# Substitutions in an antibody Fv directed at a Veillonella CoA-binding domain

The target, a CoA-binding domain-containing protein from Veillonella, presents a chemically mixed site built largely from loops. Basic side chains and small polar groups lie beside exposed phenylalanine, valine and proline residues, so a binder must cover nonpolar surface while compensating the polar groups it takes out of water.

Target sequence: MTPKEALTKKVWAVLGATGRKEKFGYKIYACLRDHGYTVYPVNPNVNEIDGATCYASLHDLPEVPEVVDFVVPEAVGLQALDDCKALGISVVWLQPGADKPAVVAKGKELGLEVIQDCVLVQI

Starting Fv: VH: QVQLVQSGAEVKKPGSSVKVSCKASGYNFNRGAISWVRQAPGQGLEYLGIIFIFADYTNYNEKFKGRVTITADKSTSTAYMELSSLRSEDTAVYYCARVEFSGYGGAGSMAVWGQGTMVTVSS VL: DVVMTQSPLSLPVTLGQPASISCRSSQSVVDELGIIHLYWFQQRPGQSPRRLIYEASKRDSGVPDRFSGSGSGTDFTLKISRVEAEDVGVYYCMQGDESPITFGQGTKLEIK

Structure prediction before any mutation:
Amino acid sequence: MTPKEALTKKVWAVLGATGRKEKFGYKIYACLRDHGYTVYPVNPNVNEIDGATCYASLHDLPEVPEVVDFVVPEAVGLQALDDCKALGISVVWLQPGADKPAVVAKGKELGLEVIQDCVLVQI
Amino acid sequence: QVQLVQSGAEVKKPGSSVKVSCKASGYNFNRGAISWVRQAPGQGLEYLGIIFIFADYTNYNEKFKGRVTITADKSTSTAYMELSSLRSEDTAVYYCARVEFSGYGGAGSMAVWGQGTMVTVSS
Amino acid sequence: DVVMTQSPLSLPVTLGQPASISCRSSQSVVDELGIIHLYWFQQRPGQSPRRLIYEASKRDSGVPDRFSGSGSGTDFTLKISRVEAEDVGVYYCMQGDESPITFGQGTKLEIK
């Protein structure tokens, strides 16, 4: 699946979202939200971002996202890939820095569609 | 293997500008980030700023805002730092460093450093 | 700016003996994902800095296991279990959570 094809999906989650506007977790979340996507921010240590509920995990989301955008370190990403598989989420978008070789390899091993790109560039 | 090779030493007069280059190899420069740090003789390390090349996004230490410009050329895998209105206290070794970031951000881990470029400002 | 304070600033050590360097930050350097943005660098005489430790306690590739980092929040320690001659240099802690990135003053390690 190409980045362009993935961007046709309407329901997203951003893993590693934050209210700290200087962080890419905010920039990615805000970019998707501002371009009309349904975007669920996910961060276990954040309660809300710009007035929207931030969820503690992918398991807590009100619907299954079509794409999960990864803006997280390797250890968090490796764990979240198991969650994606278990939840039936087949498309994972790994932002620059979230796409360490082990994360890419595990996503492919699990049979997920792995995208290595940046939403800020491709949108 | 990741390598950062910087331009050679420079001697400058007060009031002029210097532009230091940093050529990267051995990794995907276009998806990465480069930070700049200086060290005055016998002194500690001082952060100047960062460029996230994939998004053409820069963040500067406010101490240098207005005098420092950080850019990158994706076609040559080269980052640049330009410091203007030079003073004698700008005499330092200037380093570039590859930032290994987690996607989430953090301003940098500075995993790999260039060899340094001595800039001497004297009348 | 986050102030990083190292102690001691000068550390003479006998070969084969342990060394310990403290670094304190003026605020937490732990982000909202629980990641600790505390790093340790070694600068040997005449060389560029080299990263030793990332995320407070994780050794970089090729760094000997005699180097260890620990701590959380605002209080961090770099330890060398047995100092060797090649360990001479200046050691810096750095926080990478808040812009601007800030470094400690440096600790100069010397062999007695």
């Amino acid at each position: 699946m190409t980045p362009k094809e993935a961007l046709t999906k309407k329901v997203w989650a951003v893993l590693g979202a934050t209210g700290r506007k200087e962080k890419f977790g905010y920039k990615i979340y805000a970019c998707l939200r501002d371009h009309g996507y349904t975007v669920y921010p996910v961060n276990p240590n954040v309660n809300e971002i710009d007035g929207a509920t931030c969820y503690a995990s992918l398991h807590d989301l009100p619907e299954v996202p079509e794409v999960v955008d990864f803006v997280v370190p390797e250890a968090v990403g490796l764990q979240a890939l198991d969650d994606c598989k278990a939840l039936g989420i087949s498309v994972v978008w790994l932002q620059p820095g979230a796409d360490k070789p082990a994360v890419v390899a595990k996503g492919k091993e699990l049979g997920l569609e792995v995208i290595q790109d940046c939403v800020l560039v491709q949108i | 293997q990741v390598q950062l090779v910087q331009s050679g030493a420079e001697v400058k007069k007060p009031g002029s500008s210097v532009k230091v280059s940093c050529k990267a190899s051995g990794y995907n420069f276009n998806r990465g980030a480069i930070s700049w740090v200086r060290q005055a003789p016998g002194q500690g390390l001082e952060y100047l700023g960062i460029i996230f090349i994939f998004a053409d996004y820069t963040n500067y230490n406010e101490k240098f805002k207005g005098r420092v410009t950080i850019t990158a050329d994706k076609s040559t895998s080269t980052a640049y730092m330009e410091l203007s209105s030079l003073r004698s206290e700008d005499t330092a070794v200037y380093y570039c460093a590859r930032v290994e970031f987690s996607g989430y951000g953090g301003a940098g881990s500075m995993a790999v450093w260039g060899q340094g470029t001595m800039v001497t400002v004297s009348s | 700016d986050v102030v990083m304070t190292q102690s001691p600033l000068s550390l003479p050590v006998t070969l084969g003996q342990p060394a310990s360097i403290s670094c304190r930050s003026s605020q937490s350097v732990v982000d909202e994902l629980g990641i600790i943005h505390l790093y340790w660098f070694q600068q040997r005489p005449g060389q560029s800095p080299r990263r030793l430790i990332y995320e407070a306690s994780k050794r970089d590739s090729g760094v000997p296991d005699r180097f260890s980092g620990s701590g959380s929040g605002t209080d961090f320690t770099l330890k060398i279990s047995r100092v060797e001659a090649e360990d001479v240099g200046v050691y810096y802690c750095m926080q990478g959570d808040e812009s601007p990135i800030t470094f400690g003053q440096g600790t100069k390690l010397e062999i007695k």

All structures and binding outcomes described here come from computation, not measurement. Numbering is sequential along each chain, and binder residues are marked VH or VL. Each candidate is made from and compared with the current lead, initially the starting Fv.

## VH R31Q/S102V with VL L33S

This variant's affinity for the target is estimated to be lower than that of the current lead. In CDR-H1, VH Arg31 forms a salt bridge with target Asp99 and rests against Pro96, whereas the neutral glutamine only grazes that proline. Serine at VL 33 gives up the leucine's nonpolar contact with target Val72, and valine at VH 102 loses the serine's marginal contacts. Any of these losses may contribute.

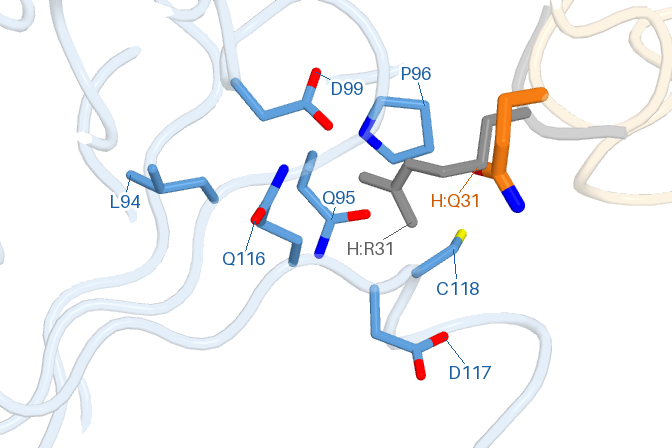
VH R31Q near target Pro96 and Asp99, with the old side chain in gray, the new one in orange and target residues in blue. Each close-up shows one of several predicted models, with close polar atoms joined by dashes; the text follows the consensus of the predictions, so the two can differ.

## VH Y104F

For the VH Y104F variant, the interface is predicted to bind about as well as before, and tyrosine is retained. Both rings at this CDR-H3 position lie against target Gly16 and Thr18. Phenylalanine also reaches target Pro73, and VH Gly103 gains a main-chain hydrogen bond with target Val72. These additions bring no evident net benefit, but the tyrosine hydroxyl appears dispensable.

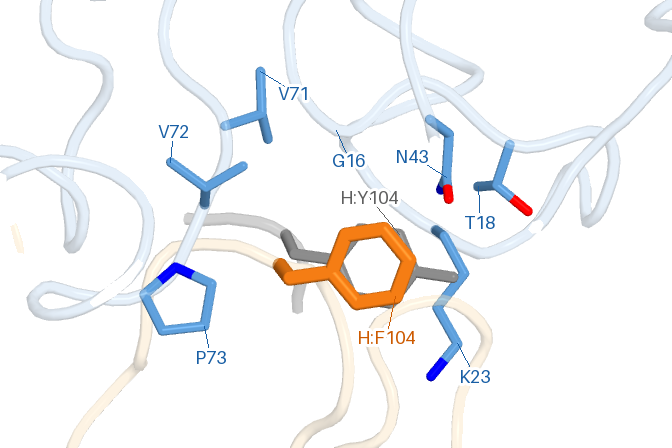
VH Y104F beside target Gly16, Thr18 and Pro73.

## VL D97T

The modelled interface after VL D97T is plausibly far less stable, so aspartate stays. In CDR-L3, VL Asp97 forms salt bridges and backbone hydrogen bonds with both target Arg20 and Lys23. Threonine scarcely reaches either, and a new contact between VH Tyr104 and target Val71 does not compensate. The two basic residues probably need a negatively charged partner here.

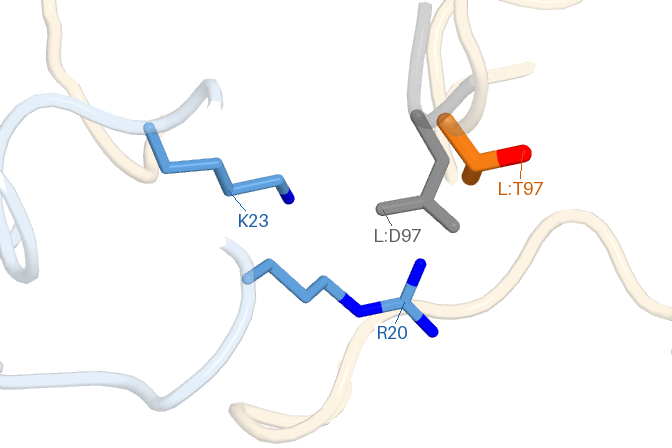
VL D97T with target Arg20 and Lys23.

## VH G106I with VL L33H/D97P

Spread across three loops, these substitutions are predicted to weaken binding and are not kept. Proline at VL 97, lacking both a charge and a backbone NH, loses the salt bridges and hydrogen bonds to target Arg20 and Lys23. VL His33 meets target Pro73 in place of Val72, and VH Ile106 finds no lasting partner.

Elsewhere, VH Ser102 gains a main-chain hydrogen bond with target Ala98, while VL Glu32 loses its bond to target Thr18. The missing aspartate is a likely contributor, although the combination obscures each substitution's share.

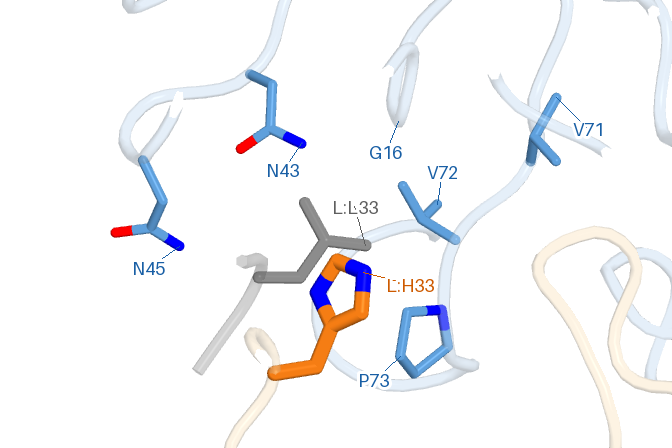
VL L33H near target Val72 and Pro73.

## VL E98Y

The VL E98Y variant's estimated affinity is close to that of the current lead, which stays in place. VL Glu98 pairs with target Arg20 but also sits near the like-charged target Glu22. Tyrosine instead leans against the arginine. Losing an attraction may be balanced by the new packing and relief from repulsion.

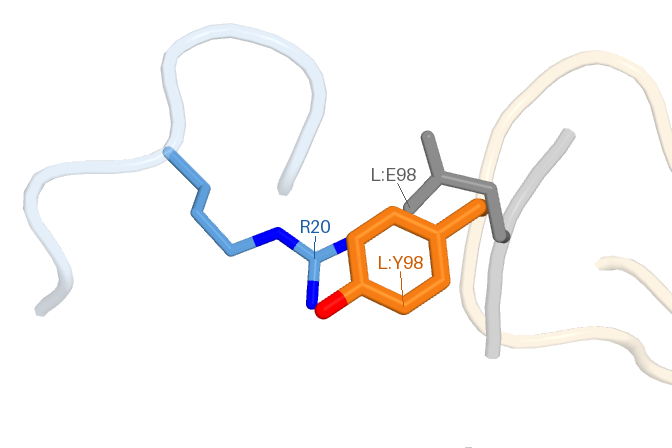
VL E98Y beside target Arg20.

## VH G103V

With VH G103V, the interface is predicted to bind worse, and glycine remains. This CDR-H3 glycine lightly contacts target Phe24, Val71 and the Pro96–Ala98 stretch. Valine makes fuller contact with target Phe24 and Val71, but VH Arg31 loses its packing against target Pro96. A branched side chain may cost more in loop geometry than it returns in buried surface.

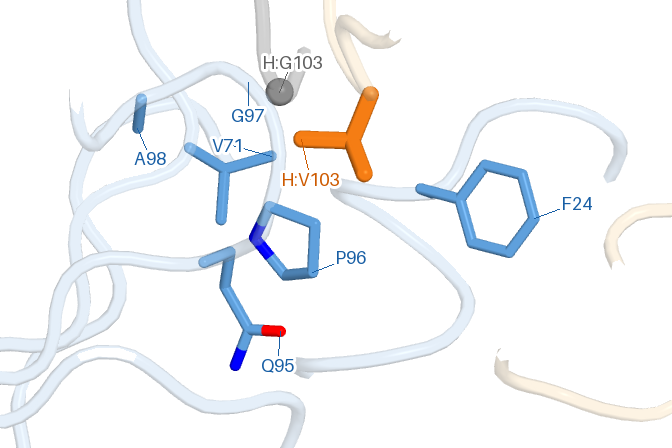
VH G103V among target Phe24, Val71 and Pro96.

## VH F52L/Y104G with VL E32N

After these substitutions, the interface is expected to be far less stable, and the current lead is unchanged. Beforehand, VH Phe52 contacts target Phe24, and VH Tyr104 covers target Gly16 and Thr18. VL Glu32 hydrogen-bonds with target Thr18 and Asn45 while lying against Arg20 and Val46. The variant cannot be placed reliably on the target, so its contacts offer no explanation. Removing two rings and a charge together may leave too little support.

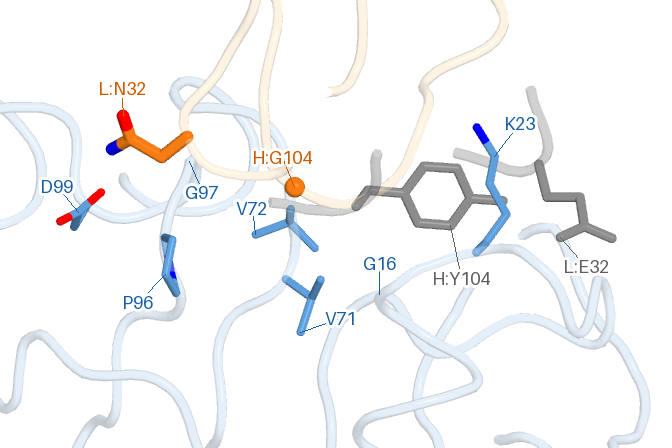
VH Y104G and VL E32N, shown with target Gly16, Lys23, Val72 and Pro96.

## VL E32D

A conservative substitution in CDR-L1, VL E32D is predicted to strengthen binding, and this candidate becomes the current lead. Aspartate preserves the hydrogen bond to target Thr18, the backbone hydrogen bond with Asn45 and the contact with Val46, while packing against Arg20 disappears. No added contact explains the gain. With one fewer methylene, aspartate may hold the same polar partners at a smaller cost in flexibility.

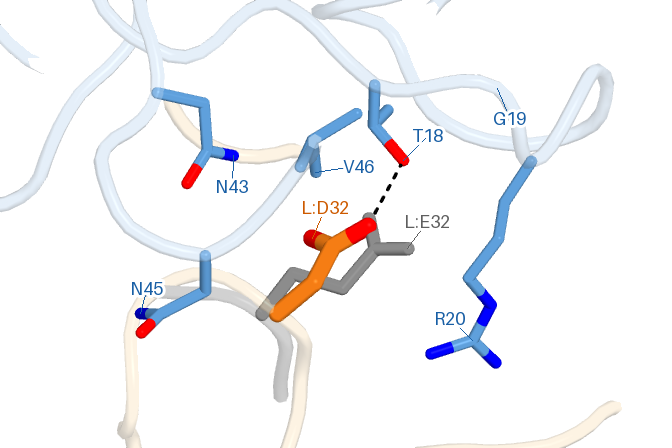
VL E32D near target Thr18, Arg20, Asn45 and Val46.

## VL D32I

Affinity of the VL D32I variant is estimated to be far lower than that of the current lead, so it is set aside. No dependable bound arrangement emerges. Isoleucine has no polar side-chain atoms to continue aspartate's hydrogen bonding around target Thr18 and Asn45, and its branched hydrocarbon probably suits this region poorly despite the nearby target Val46.

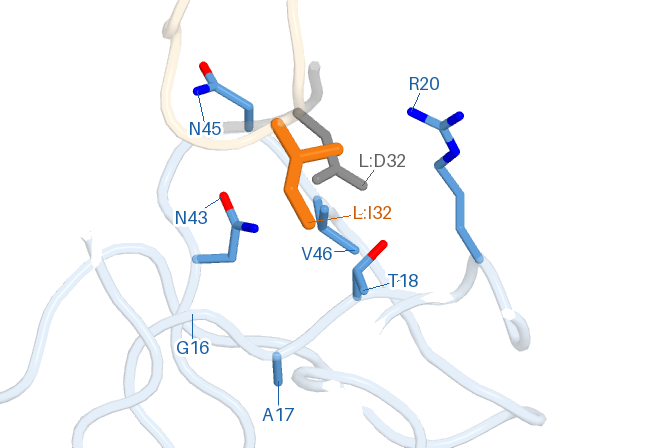
VL D32I laid onto the earlier design's pose, with target Thr18, Asn45 and Val46.

## VL D32S

For VL D32S, the computed interface binds worse, and aspartate is kept. Serine retains the backbone hydrogen bond with target Asn45 and finds Asn43, but gives up Thr18 and Val46. VL Glu98 also ceases to lie close to target Glu22, which does not rescue the candidate. A small hydroxyl apparently cannot replace the reach and charge of the carboxylate.

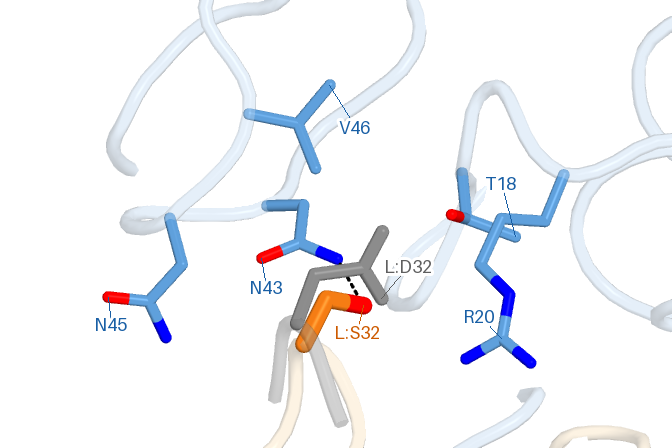
VL D32S among target Thr18, Asn43 and Asn45.

## VH F52M

The predicted interface after VH F52M is plausibly less stable, and phenylalanine stays. Both side chains at this CDR-H2 position contact target Phe24, so the contacts alone do not distinguish them. A rigid aromatic ring may complement the target's ring better than a flexible thioether does.

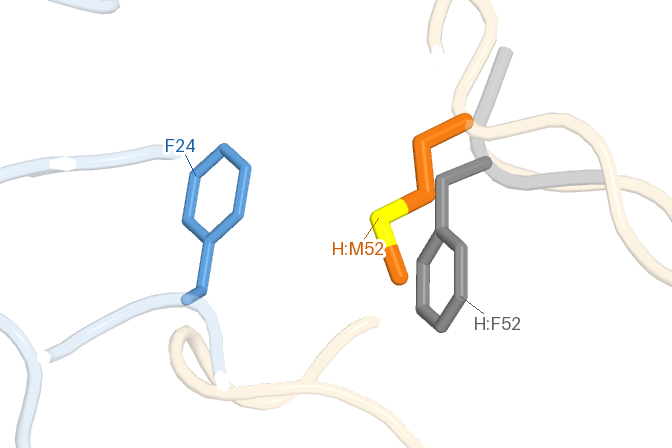
VH F52M beside target Phe24.

## VH G105S

A small addition to CDR-H3, VH G105S strengthens predicted binding and is carried forward. Serine, like glycine, only brushes target Lys23 and Phe24, but the neighbouring VH Tyr104 gains contact with target Pro73. The benefit may therefore be indirect, with serine restricting the backbone and favoring a useful loop conformation.

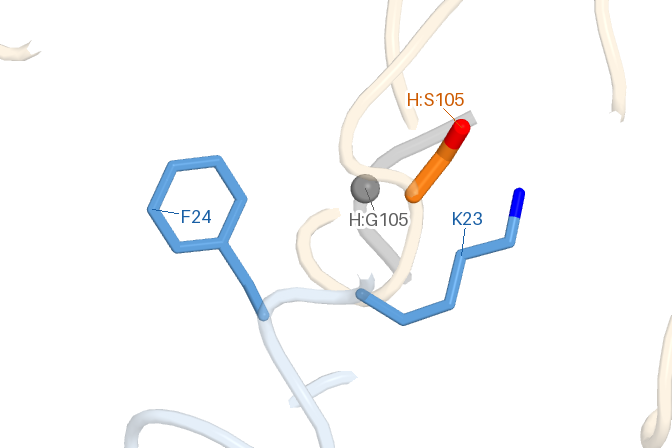
VH G105S near target Lys23 and Phe24.

## VL D32G

The VL D32G variant's affinity is estimated to fall far below that of the current lead, and it is discarded. Glycine keeps only the backbone hydrogen bond with target Asn45, losing Thr18 and Val46. The salt bridge from VL Glu98 to target Arg20 also disappears. VH Tyr104 shifts from target Pro73 to Gly16 and Thr18, and VL Leu33 gains target Val72, without making up the deficit. The aspartate side chain thus seems to anchor this region.

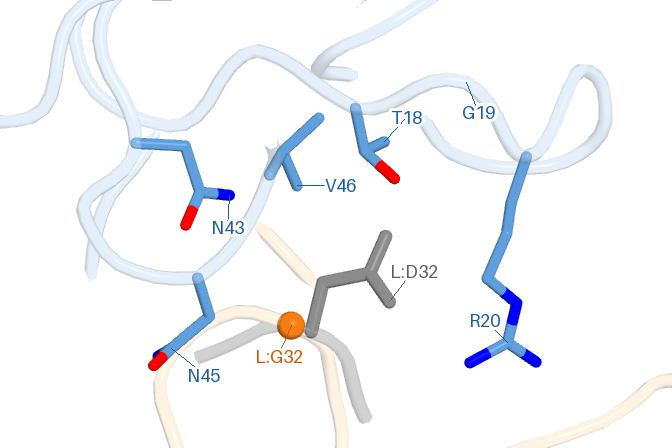
VL D32G with target Thr18, Asn45 and Val46.

## VH G103T

The VH G103T interface is expected to bind worse, so glycine is again retained. Threonine turns glancing contacts into packing against target Phe24, Gln95 and Pro96, and adds hydrogen bonding to the Pro96 backbone. However, VH Arg31 loses its packing against target Pro96 and Gln116. As with valine, local contacts increase while predicted binding declines, suggesting that β-branched residues strain this loop or displace its neighbours.

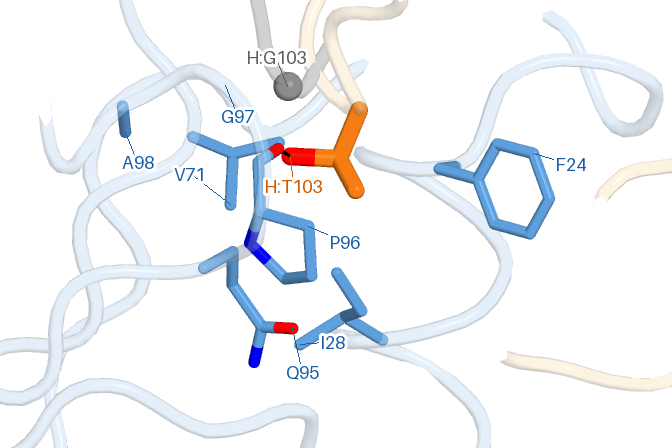
VH G103T among target Phe24, Gln95 and Pro96.

## VH Y57L/F101L/Y104S

The modelled interface after VH Y57L/F101L/Y104S is plausibly more stable, and all three substitutions enter the current lead. In CDR-H2, VH Leu57 exchanges the tyrosine's contact with target Lys27 for Phe24, joining VH Phe52 and Phe54 around that ring. VH Leu101 preserves the packing against target Pro96 and Gly97 and the backbone hydrogen bond with Lys100.

VH Ser104 makes only faint contacts, giving up the tyrosine's packing against target Val71 and Pro73 and its main-chain hydrogen bonds with Phe24 and Gly25. Meanwhile, VL Leu33 gains target Val72 and VH Arg31 loses target Pro96. Better enclosure of target Phe24 or a less crowded CDR-H3 could explain the gain, but no single substitution can be credited.

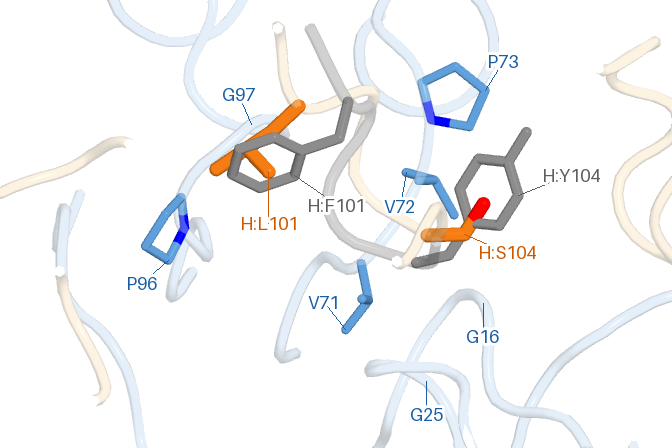
VH F101L/Y104S near target Val71, Pro73, Pro96 and Gly97.

## VH L101I with VL D97F/E98D

Located in the two CDR3 loops, these substitutions are predicted to weaken binding greatly and are not adopted. VH Ile101 still meets target Gly97 but loses Pro96 and the hydrogen bond with Lys100. VL Phe97 keeps the backbone hydrogen bonds with target Arg20 and Lys23 and lies against the arginine, yet forms neither salt bridge. VL Asp98 reproduces the glutamate's contacts. The result is consistent with a need for charge at VL 97, although the other substitutions may add to the loss.

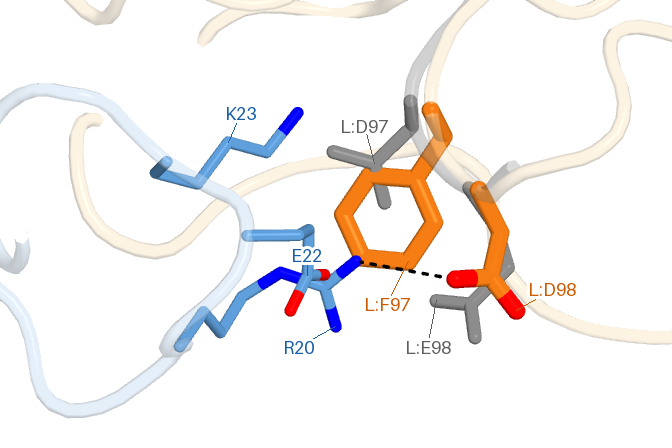
VL D97F/E98D with target Arg20, Glu22 and Lys23.

## VH L101A

The estimated affinity of VH L101A is lower than that of the current lead, and leucine is kept. Leucine covers target Pro96 and Gly97 and makes a backbone hydrogen bond with Lys100, whereas alanine hardly reaches any of them. A methyl group is probably too small to seat CDR-H3 against this target loop.

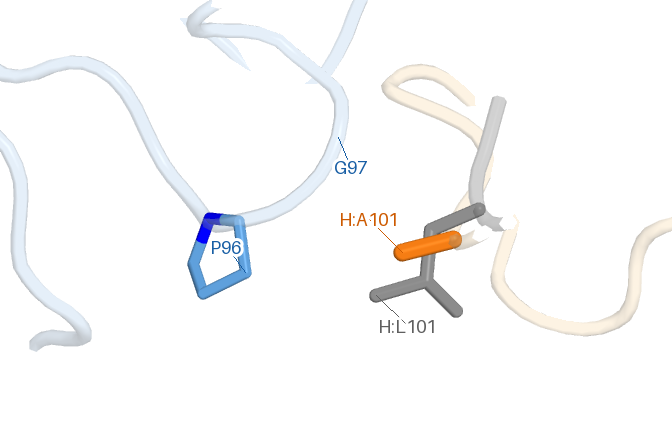
VH L101A beside target Pro96 and Gly97.

## The Fv carrying VH Y57L/F101L/Y104S/G105S and VL E32D

The best design overall combines these five substitutions. It is predicted to bind far better than the starting Fv, and its interface is modelled with confidence.

Final Fv: VH: QVQLVQSGAEVKKPGSSVKVSCKASGYNFNRGAISWVRQAPGQGLEYLGIIFIFADLTNYNEKFKGRVTITADKSTSTAYMELSSLRSEDTAVYYCARVELSGSSGAGSMAVWGQGTMVTVSS VL: DVVMTQSPLSLPVTLGQPASISCRSSQSVVDDLGIIHLYWFQQRPGQSPRRLIYEASKRDSGVPDRFSGSGSGTDFTLKISRVEAEDVGVYYCMQGDESPITFGQGTKLEIK

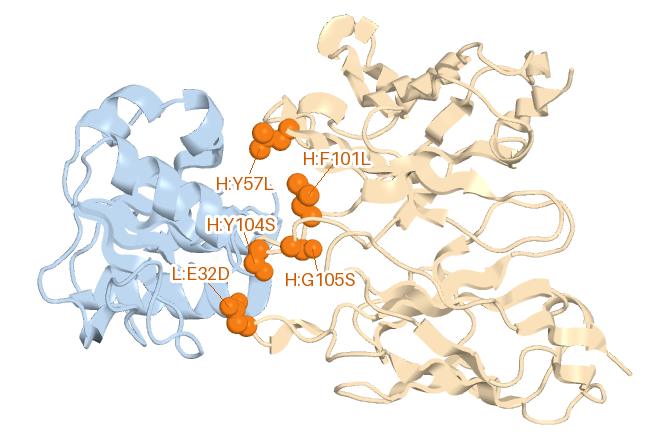
The whole final complex, with the target in pale blue, the binder in pale orange and side chains that differ from the start as orange spheres.

## What the predictions favor

On the polar side of the site, the predictions favor two aspartates. VL Asp32 engages target Thr18, Asn45 and Val46, and is preferred to glutamate, serine, glycine and isoleucine. VL Asp97 pairs with target Arg20 and Lys23, and every candidate lacking it fares worse. The charge at VL 98 appears less important, since tyrosine serves about equally well.

On the nonpolar side, they favor a hydrophobic cluster around target Phe24, formed by VH Phe52, Phe54 and Leu57, with phenylalanine preferred to methionine at VH 52. VH 101 calls for a side chain large enough to cover target Pro96 and Gly97, such as leucine. VL Leu33 and Ile35 cover target Val72 and Pro73, and VH Arg31 pairs with target Asp99, although none of these three is tested alone.

In the middle of CDR-H3, the favored design has small residues: glycine at VH 103 and serine at VH 104 and 105. The predictions argue against removing either aspartate, trimming VH 101 to alanine or placing a β-branched residue at VH 103, even when it adds contacts.